# A nanobody against a PIN domain protein from Methanomicrobia

The target was a PIN domain-containing protein from Methanomicrobia, possibly one domain of a longer chain: MSGDLLRYKSVLLDTGPLLLYLVGFYNNKYLSKIDYTSQDYALLVDFLISREIVVTPHVLAEASNLAKSRLKEANFSSFFMNSINILINSSEEYVEKDKILKRSKEVAKFGITDTSLIEASTRGRGLLLVTSDARLFHYCSRNDIPIIHLDSLKNLIIR

We started from this nanobody: QVQLVESGGGLVQAGGSLRLSCAASGNISRIGKFGWYRQTPGSQRELVATIIRAGGFFAGNTNYVDSVKGRFTISGDNAKNTVYLQMSSLKPEDTAVYYCNLLQRSRSGAGAYDYWGQGTQVTVSS

In silico complex, binder last:
Amino acid sequence: MSGDLLRYKSVLLDTGPLLLYLVGFYNNKYLSKIDYTSQDYALLVDFLISREIVVTPHVLAEASNLAKSRLKEANFSSFFMNSINILINSSEEYVEKDKILKRSKEVAKFGITDTSLIEASTRGRGLLLVTSDARLFHYCSRNDIPIIHLDSLKNLIIR
Amino acid sequence: QVQLVESGGGLVQAGGSLRLSCAASGNISRIGKFGWYRQTPGSQRELVATIIRAGGFFAGNTNYVDSVKGRFTISGDNAKNTVYLQMSSLKPEDTAVYYCNLLQRSRSGAGAYDYWGQGTQVTVSS
Repeated sequence: MSGDLLRYKSVLLDTGPLLLYLVGFYNNKYLSKIDYTSQDYALLVDFLISREIVVTPHVLAEASNLAKSRLKEANFSSFFMNSINILINSSEEYVEKDKILKRSKEVAKFGITDTSLIEASTRGRGLLLVTSDARLFHYCSRNDIPIIHLDSLKNLIIR
Repeated sequence: QVQLVESGGGLVQAGGSLRLSCAASGNISRIGKFGWYRQTPGSQRELVATIIRAGGFFAGNTNYVDSVKGRFTISGDNAKNTVYLQMSSLKPEDTAVYYCNLLQRSRSGAGAYDYWGQGTQVTVSS
């Protein structure tokens, strides 16, 4: 893996990585409910520890919905309260619906949320997109959109 | 501000054991990574072991450099805000100054703060 990816100081999180980050912060024992391991969490924390986290409104909503469906009702409330300061302190890339919908081929292929990430990534703001979705990863790679797959974090020399 | 103070170093014969302590004071509430590093004269500091601290607690996500796996154990005590390195089966090549480190995420995440202790000497005689 090149030092080129390590130069990014701002990271745009896809739904899966955002949920991994928040659930791991809340309590490692719930990581299996979202199909991640504690090693996945440790690698992501290590990668993000000195980097700005950026989300789109669409990712935030989707992560909240997935957390609610994957955690028990009582756990979701506690999880969300533990997540508030992380979320308030993250940055938002607002992506207008018209910009998303004009990417009609991407919307048809990936849906609204992933297309919001594609649009946010092309605005020249120095964002590195982090995803656990292989299809999104390959699309962005082929189109020279800065992206890394969660599984690739183990290949970074972060020591 | 965060302050880290190491203790527990000393002279020990090969095959022996030592337990290093790193007492942390100050604001350590944000997500961070505690680590033990070691350094011999003329070399760069080498990572030995790490443990993640998140949600105000040590999360148990530990990692080790290959040369110490199975011999060293990093752990934390939330009540004392202290990180430990239990060193067993010590070898002469483990001789070094051992440093405690905390890399703590800034509030915005647009950087991290790196805190270091003053170090504690471990000497393993043959």

The site was a largely helical face of the target, where Tyr21, Phe25, Val45 and Ile49 offered hydrophobic surface beside the acidic Asp46. Next came a loop, Ser50 and Arg51, leading to Glu52 on a strand, with the C-terminal Arg159 nearby. Residues are numbered sequentially along each chain, without an antibody scheme.

Every structure and binding effect I describe was computed, and none was measured. Each mutant was made from, and compared with, the best design so far, which I call the template. Changes were always to the nanobody, and were discarded unless I say otherwise.

## The hydrophobic face and its edges

We began with Ile31 to Val, Leu103 to Gly, Arg107 to Val and Ala112 to Gly, and computed binding went down sharply. Ile31 had rested on the target's Tyr21 and Phe25, Leu103 on its Ile49, and Ala112 on its Ser50. The mutant had no reliable placement, perhaps because so much packing surface was trimmed at once.

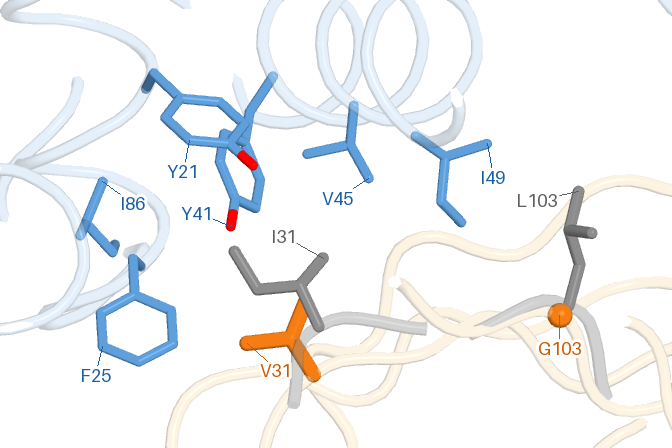
Ile31 to Val and Leu103 to Gly, overlaid on the template pose near target Tyr21, Phe25 and Ile49, with old side chains gray, new ones orange and target residues blue. Here and below, any dashes link polar atoms that lie close in one sampled model; the text counts only contacts that most of the models share.

Ile52 to Thr, Gly55 to Arg, Arg105 to Thr and Gly109 to Ser were together predicted to be very damaging. Arg105 had hydrogen-bonded to the target's Tyr21 and to the backbone of Leu48 and Arg51, while packing against Ile49 and Ile53. Threonine has much less reach, but with no dependable model, we could not separate that from the other changes.

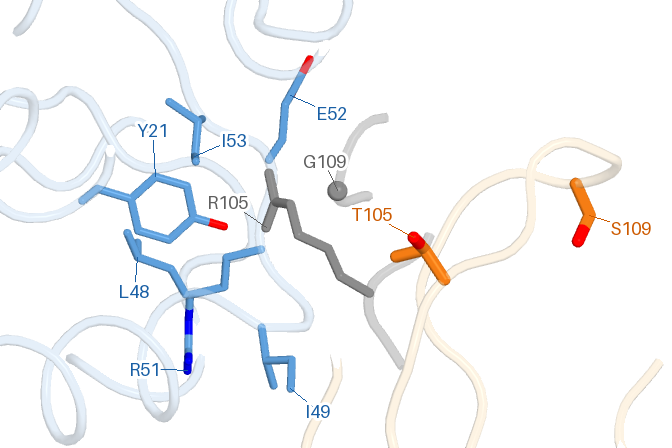
Arg105 to Thr and Gly109 to Ser, overlaid on the template pose by target Tyr21, Leu48, Arg51 and Glu52.

With Ala54 to Glu and Gly109 to Leu, computed binding fell steeply. Ala54 had sat against the target's Phe25, and Gly109 had made a backbone hydrogen bond with its Glu52. The new pose was uncertain, though a carboxylate would plausibly be a poor neighbour for that aromatic ring.

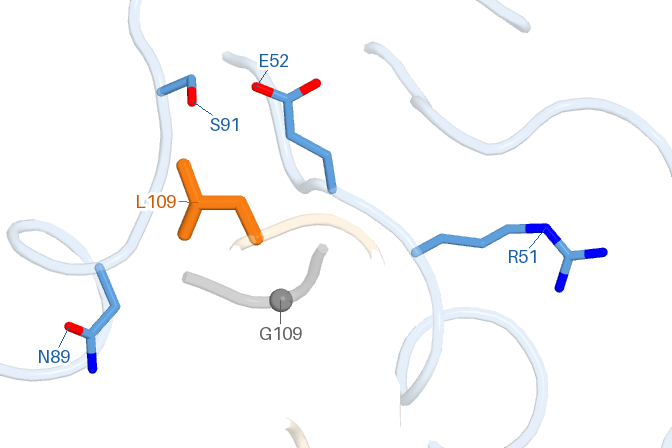
Gly109 to Leu, with target Arg51, Glu52 and Asn89.

The next mutant combined Ile52 to Asn, Leu103 to Phe, Arg107 to Glu and Ser108 to Asn, and was predicted to be severely damaging. Ile52 in CDR2 had covered the target's Val45, whereas Arg107 and Ser108 only grazed its Asn89. No convincing complex emerged; a polar amide facing valine was one possible cause.

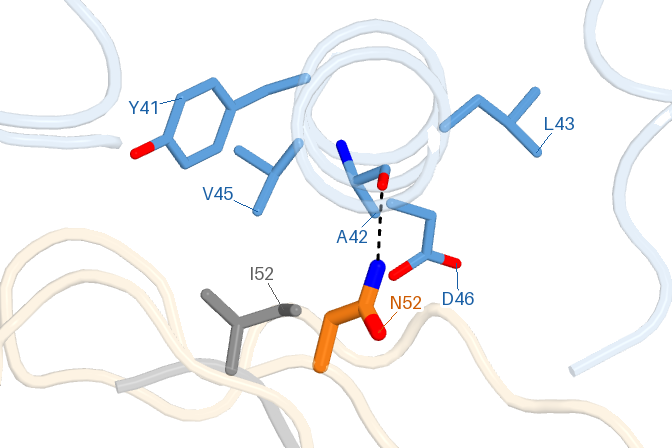
Ile52 to Asn, with target Ala42, Val45 and Asp46.

## Asp46 and the neighbouring loop

Lys33 to Phe with Arg105 to Ile sent computed binding far down. Lys33 in CDR1 had formed a salt bridge with the target's Asp46. Neither replacement could supply a positive charge or side-chain hydrogen bonds, which may explain why the nanobody found no clear position.

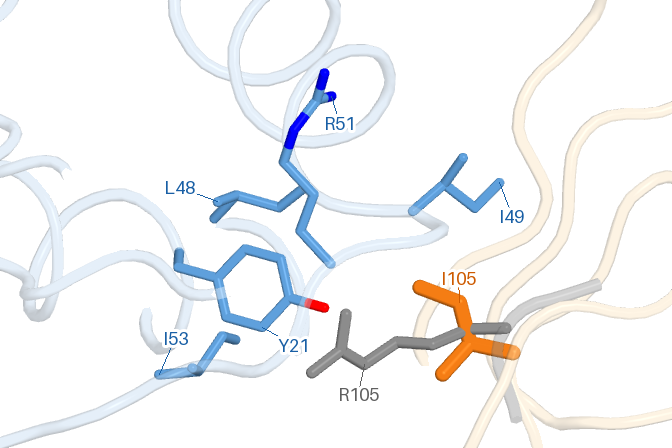
Arg105 to Ile, overlaid on the template pose among target Tyr21, Leu48, Ile49 and Arg51.

Arg105 to Lys and Ala112 to Ser were predicted to be damaging. The lysine hydrogen-bonded to the target backbone at Leu48, Ile49 and Arg51, but lost the arginine's contacts with Tyr21 and Ile53. Ser112 exchanged packing on the target's Ser50 for a hydrogen bond to the Ile49 backbone. Either trade could have carried the cost.

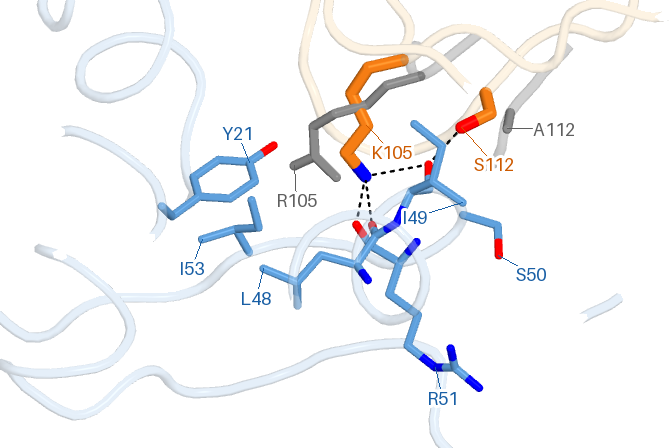
Arg105 to Lys and Ala112 to Ser, with target Tyr21, Leu48, Ile49, Ser50 and Arg51.

For Ile31 to Lys, Gly32 to Leu, Lys33 to Tyr and Arg107 to Leu, the drop in computed binding was large. This took the charge from the position facing the target's Asp46 and added one where Ile31 had met its aromatic rings. Both seemed poor matches, although there was no trustworthy structure to check.

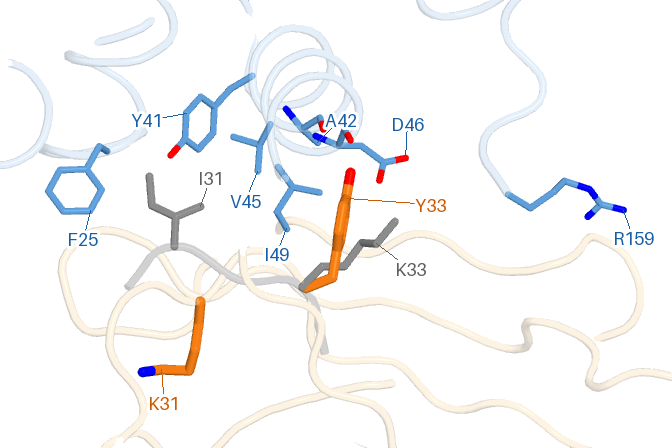
Ile31 to Lys and Lys33 to Tyr, overlaid on the template pose near target Phe25 and Asp46.

Lys33 to Ile, paired with Gly111 to Asp, was predicted to be highly damaging. Gly111 had only brushed the target's Ile49 and Ser50. The pose was unresolved, and either the missing salt bridge or the new acid near that loop might have been responsible.

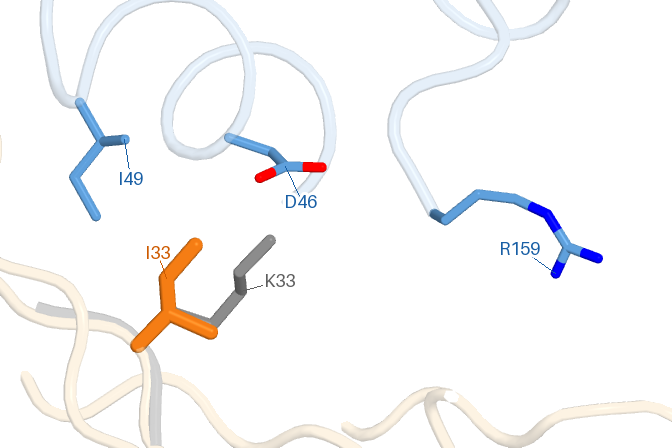
Lys33 to Ile, overlaid on the template pose beside target Asp46, Ile49 and Arg159.

Computed binding went down with Arg105 to Thr and Gly109 to Asn. The nanobody shifted, and Thr105 kept the packing against the target's Ile49 but none of the arginine's hydrogen bonds. Asn109 lost the backbone bond to Glu52 and merely skimmed the surface. I inferred that packing alone did not replace those polar links.

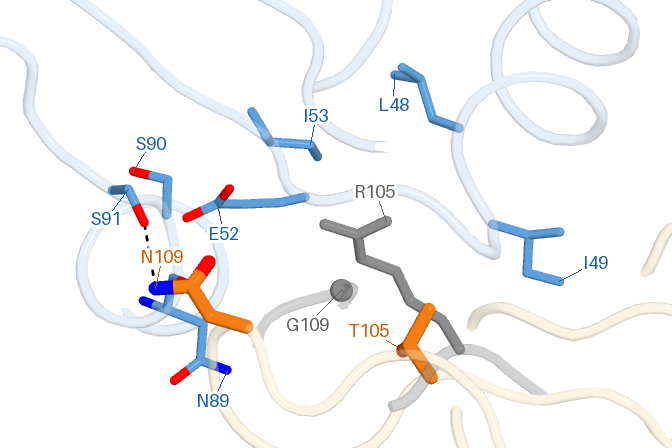
Arg105 to Thr and Gly109 to Asn, with target Leu48, Ile49, Glu52 and Asn89.

Ala54 to Phe, Leu103 to Tyr, Arg105 to Phe and Arg107 to His were predicted to do heavy damage. Rings now stood where aliphatic side chains had met the target's Phe25 and Ile49, and where arginine had bonded to its backbone. Without a credible pose, crowding and lost hydrogen bonds both remained possible explanations.

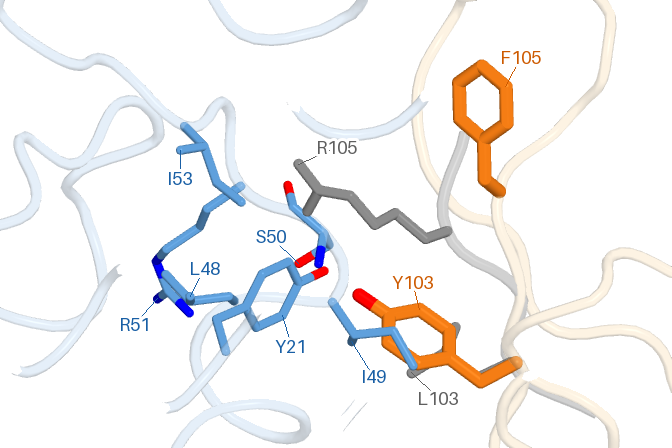
Arg105 to Phe and Leu103 to Tyr, overlaid on the template pose around target Leu48, Ile49, Ser50 and Arg51.

Lys33 to Ile came with Gly55 to Asp in the following mutant, and computed binding plunged. Gly55 had lain lightly against the target's Phe25, and the new complex could not be placed with confidence. Both Ile33 mutants lacked the lysine that paired with Asp46, which suggested that it mattered, though both also added an acid.

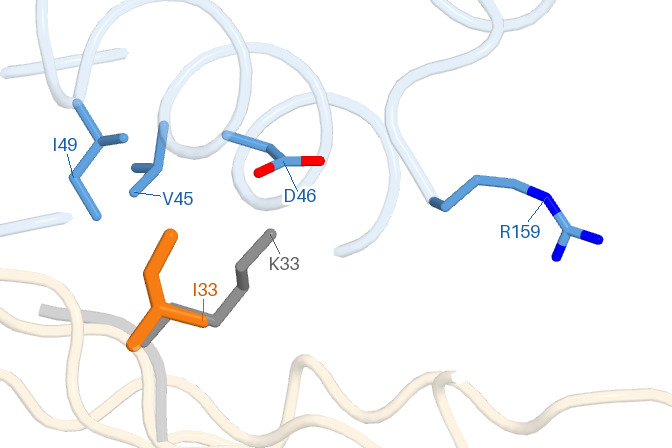
Lys33 to Ile, overlaid on the template pose near target Val45, Asp46 and Ile49.

Ile31 to Arg, Gly32 to Phe, Lys33 to Arg and Gly55 to Asn were predicted to be strongly damaging. Position 33 stayed positive, yet no reliable pose formed. Since position 31 became charged opposite the target's Tyr21 and Phe25, and both glycines gained side chains, this was no clean test of arginine against Asp46.

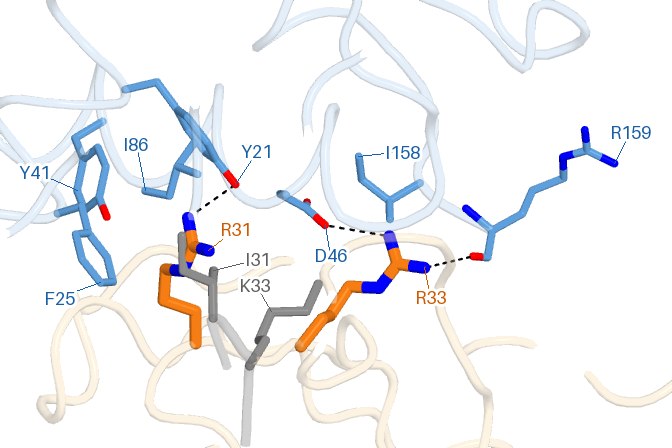
Ile31 to Arg and Lys33 to Arg, with target Tyr21, Phe25 and Asp46.

Lys33 to Thr, Ser108 to Tyr, Gly109 to Arg and Ala112 to Leu brought computed binding down a long way. Threonine could not form a salt bridge with the target's Asp46, and CDR3 grew bulkier where it had approached Ser50, Glu52 and Asn89. The model was too uncertain to distinguish these effects.

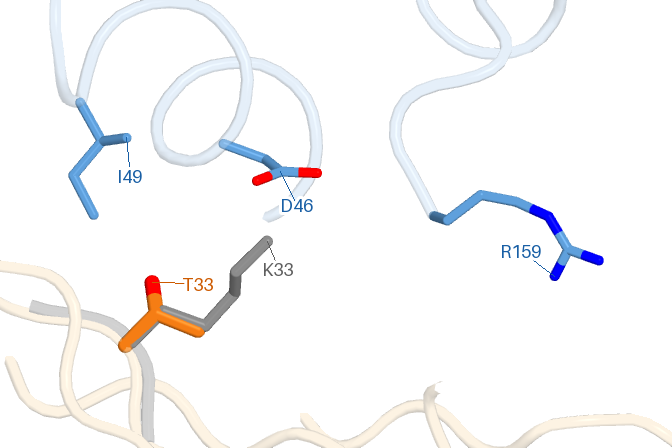
Lys33 to Thr, overlaid on the template pose beside target Asp46 and Ile49.

The prediction for Gly55 to Arg with Arg105 to Leu was severe damage. Leucine could not donate the side-chain hydrogen bonds that Arg105 had made to the target's loop, and Arg55 put a charge near its Phe25. Either might have accounted for the lack of a settled pose.

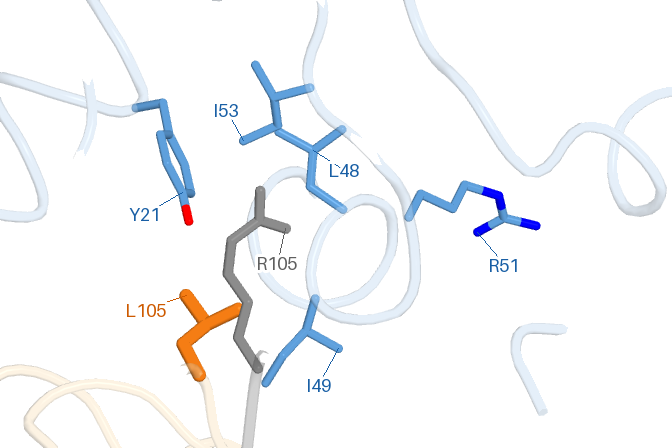
Arg105 to Leu, with target Tyr21, Leu48, Ile49 and Arg51.

## Ile49, Glu52 and the C-terminus

Leu103 to Phe, Arg105 to Lys, Ala110 to Lys and Tyr113 to Asp made computed binding go up, and this mutant became the template. Phe103 extended the leucine's contact with the target's Ile49 to Ser50 and Arg159. Lys105 bonded to the backbone of Leu48, Ile49 and Arg51, and Lys110 packed against Glu52, which alanine had scarcely reached. Asp113 made no lasting contact, while the nanobody's Arg30 newly met the target's Phe25.

Broader packing may have helped, but Phe103 and Lys105 had each appeared in a poorer mutant, so the gain belonged to the combination.

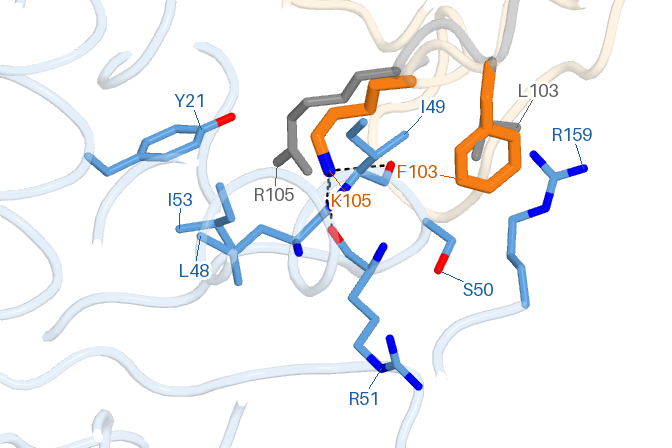
Arg105 to Lys and Leu103 to Phe, with target Leu48, Ile49, Ser50, Arg51 and Arg159.

Arg30 to Phe, Gly109 to Phe, Lys110 to Arg and Asp114 to Ser were predicted to be tolerated, with computed binding about level, so the template stayed. Phe30 kept the contact with the target's Phe25, Phe109 reached its Asn89, and Arg110 formed a salt bridge with its Glu52. Ser114, however, gave up the aspartate's salt bridge to Arg159. Gains and losses may have cancelled.

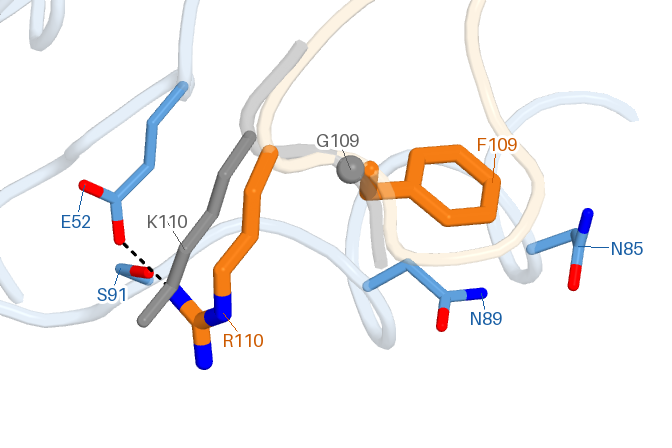
Lys110 to Arg and Gly109 to Phe, with target Glu52 and Asn89.

Ile52 to Leu with Phe103 to Gly lowered computed binding greatly. Ile52 had packed against the target's Ala42 and Val45, but in the shifted pose Leu52 only grazed Ile49, and Gly103 had no steady partner. The nanobody's Arg30 also left Phe25, and Lys105 lost its bond to the Ile49 backbone. The old side chains may jointly have held the nanobody in register.

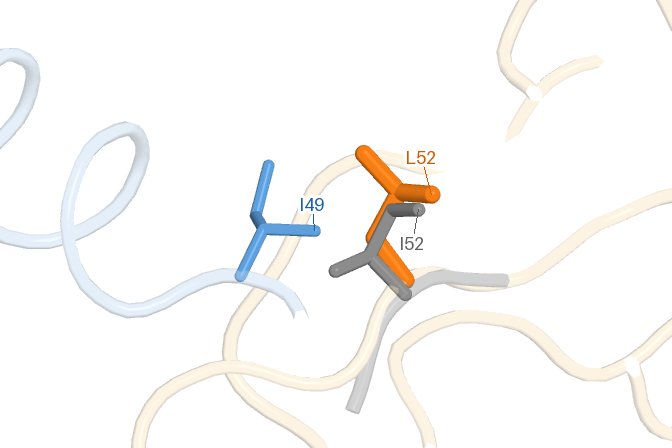
Ile52 to Leu, with the old binder overlaid on the new pose beside target Ile49.

## The margins of CDR1 and CDR2

Ile28 to Val and Arg53 to Asn were predicted to be advantageous, and both were kept. Neither nanobody position touched the target consistently, before or after, so the contacts did not explain the gain.

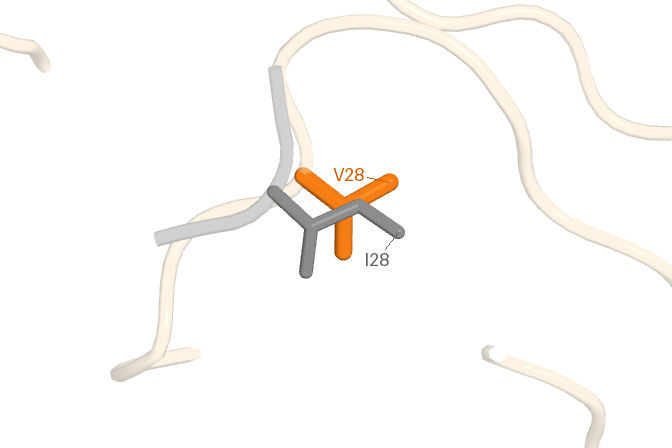
Ile28 to Val, with no target residue close enough to be drawn.

## The interface as a whole

That mutant was the best overall, with computed binding far above the start, although its interface was predicted with only moderate confidence. It carried Val28, Asn53, Phe103, Lys105, Lys110 and Asp113.

Its sequence was: QVQLVESGGGLVQAGGSLRLSCAASGNVSRIGKFGWYRQTPGSQRELVATIINAGGFFAGNTNYVDSVKGRFTISGDNAKNTVYLQMSSLKPEDTAVYYCNLFQKSRSGKGADDYWGQGTQVTVSS

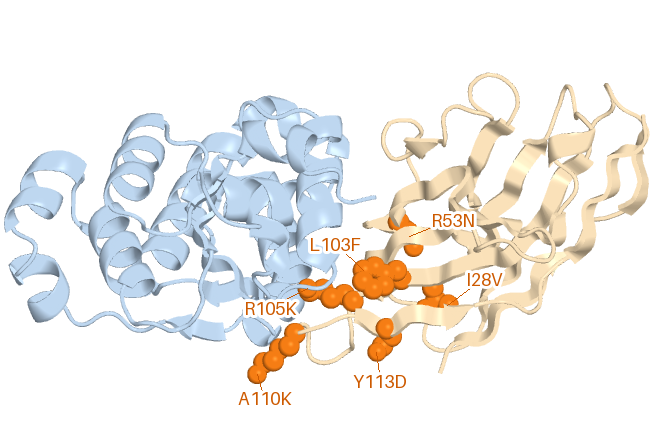
The final complex, with the target pale blue, the binder pale orange and side chains that differ from the start as orange spheres.

So what did this target want? Changes always came in groups, which makes each preference an inference. On the helical face, the predictions favored nonpolar side chains: the nanobody's Ile31, supported by Arg30, on the target's Phe25; Ala54 on Tyr41 and Val45; and Phe103 with Ala112 on Ile49 and Ser50. The nanobody's Ile52 finished against Asp46, and its framework Asn61 against Ala42.

They also favored long, positive side chains: Lys33 for the target's Asp46, lysine or arginine at 105 for the backbone from Leu48 to Arg51, and either at 110 beside Glu52. The things to avoid, by these predictions, were replacing Lys33 or Ile52, putting a short or hydrophobic residue at 105, reducing 103 to glycine, and bringing charge to positions 31, 54 or 55 near the target's aromatic rings.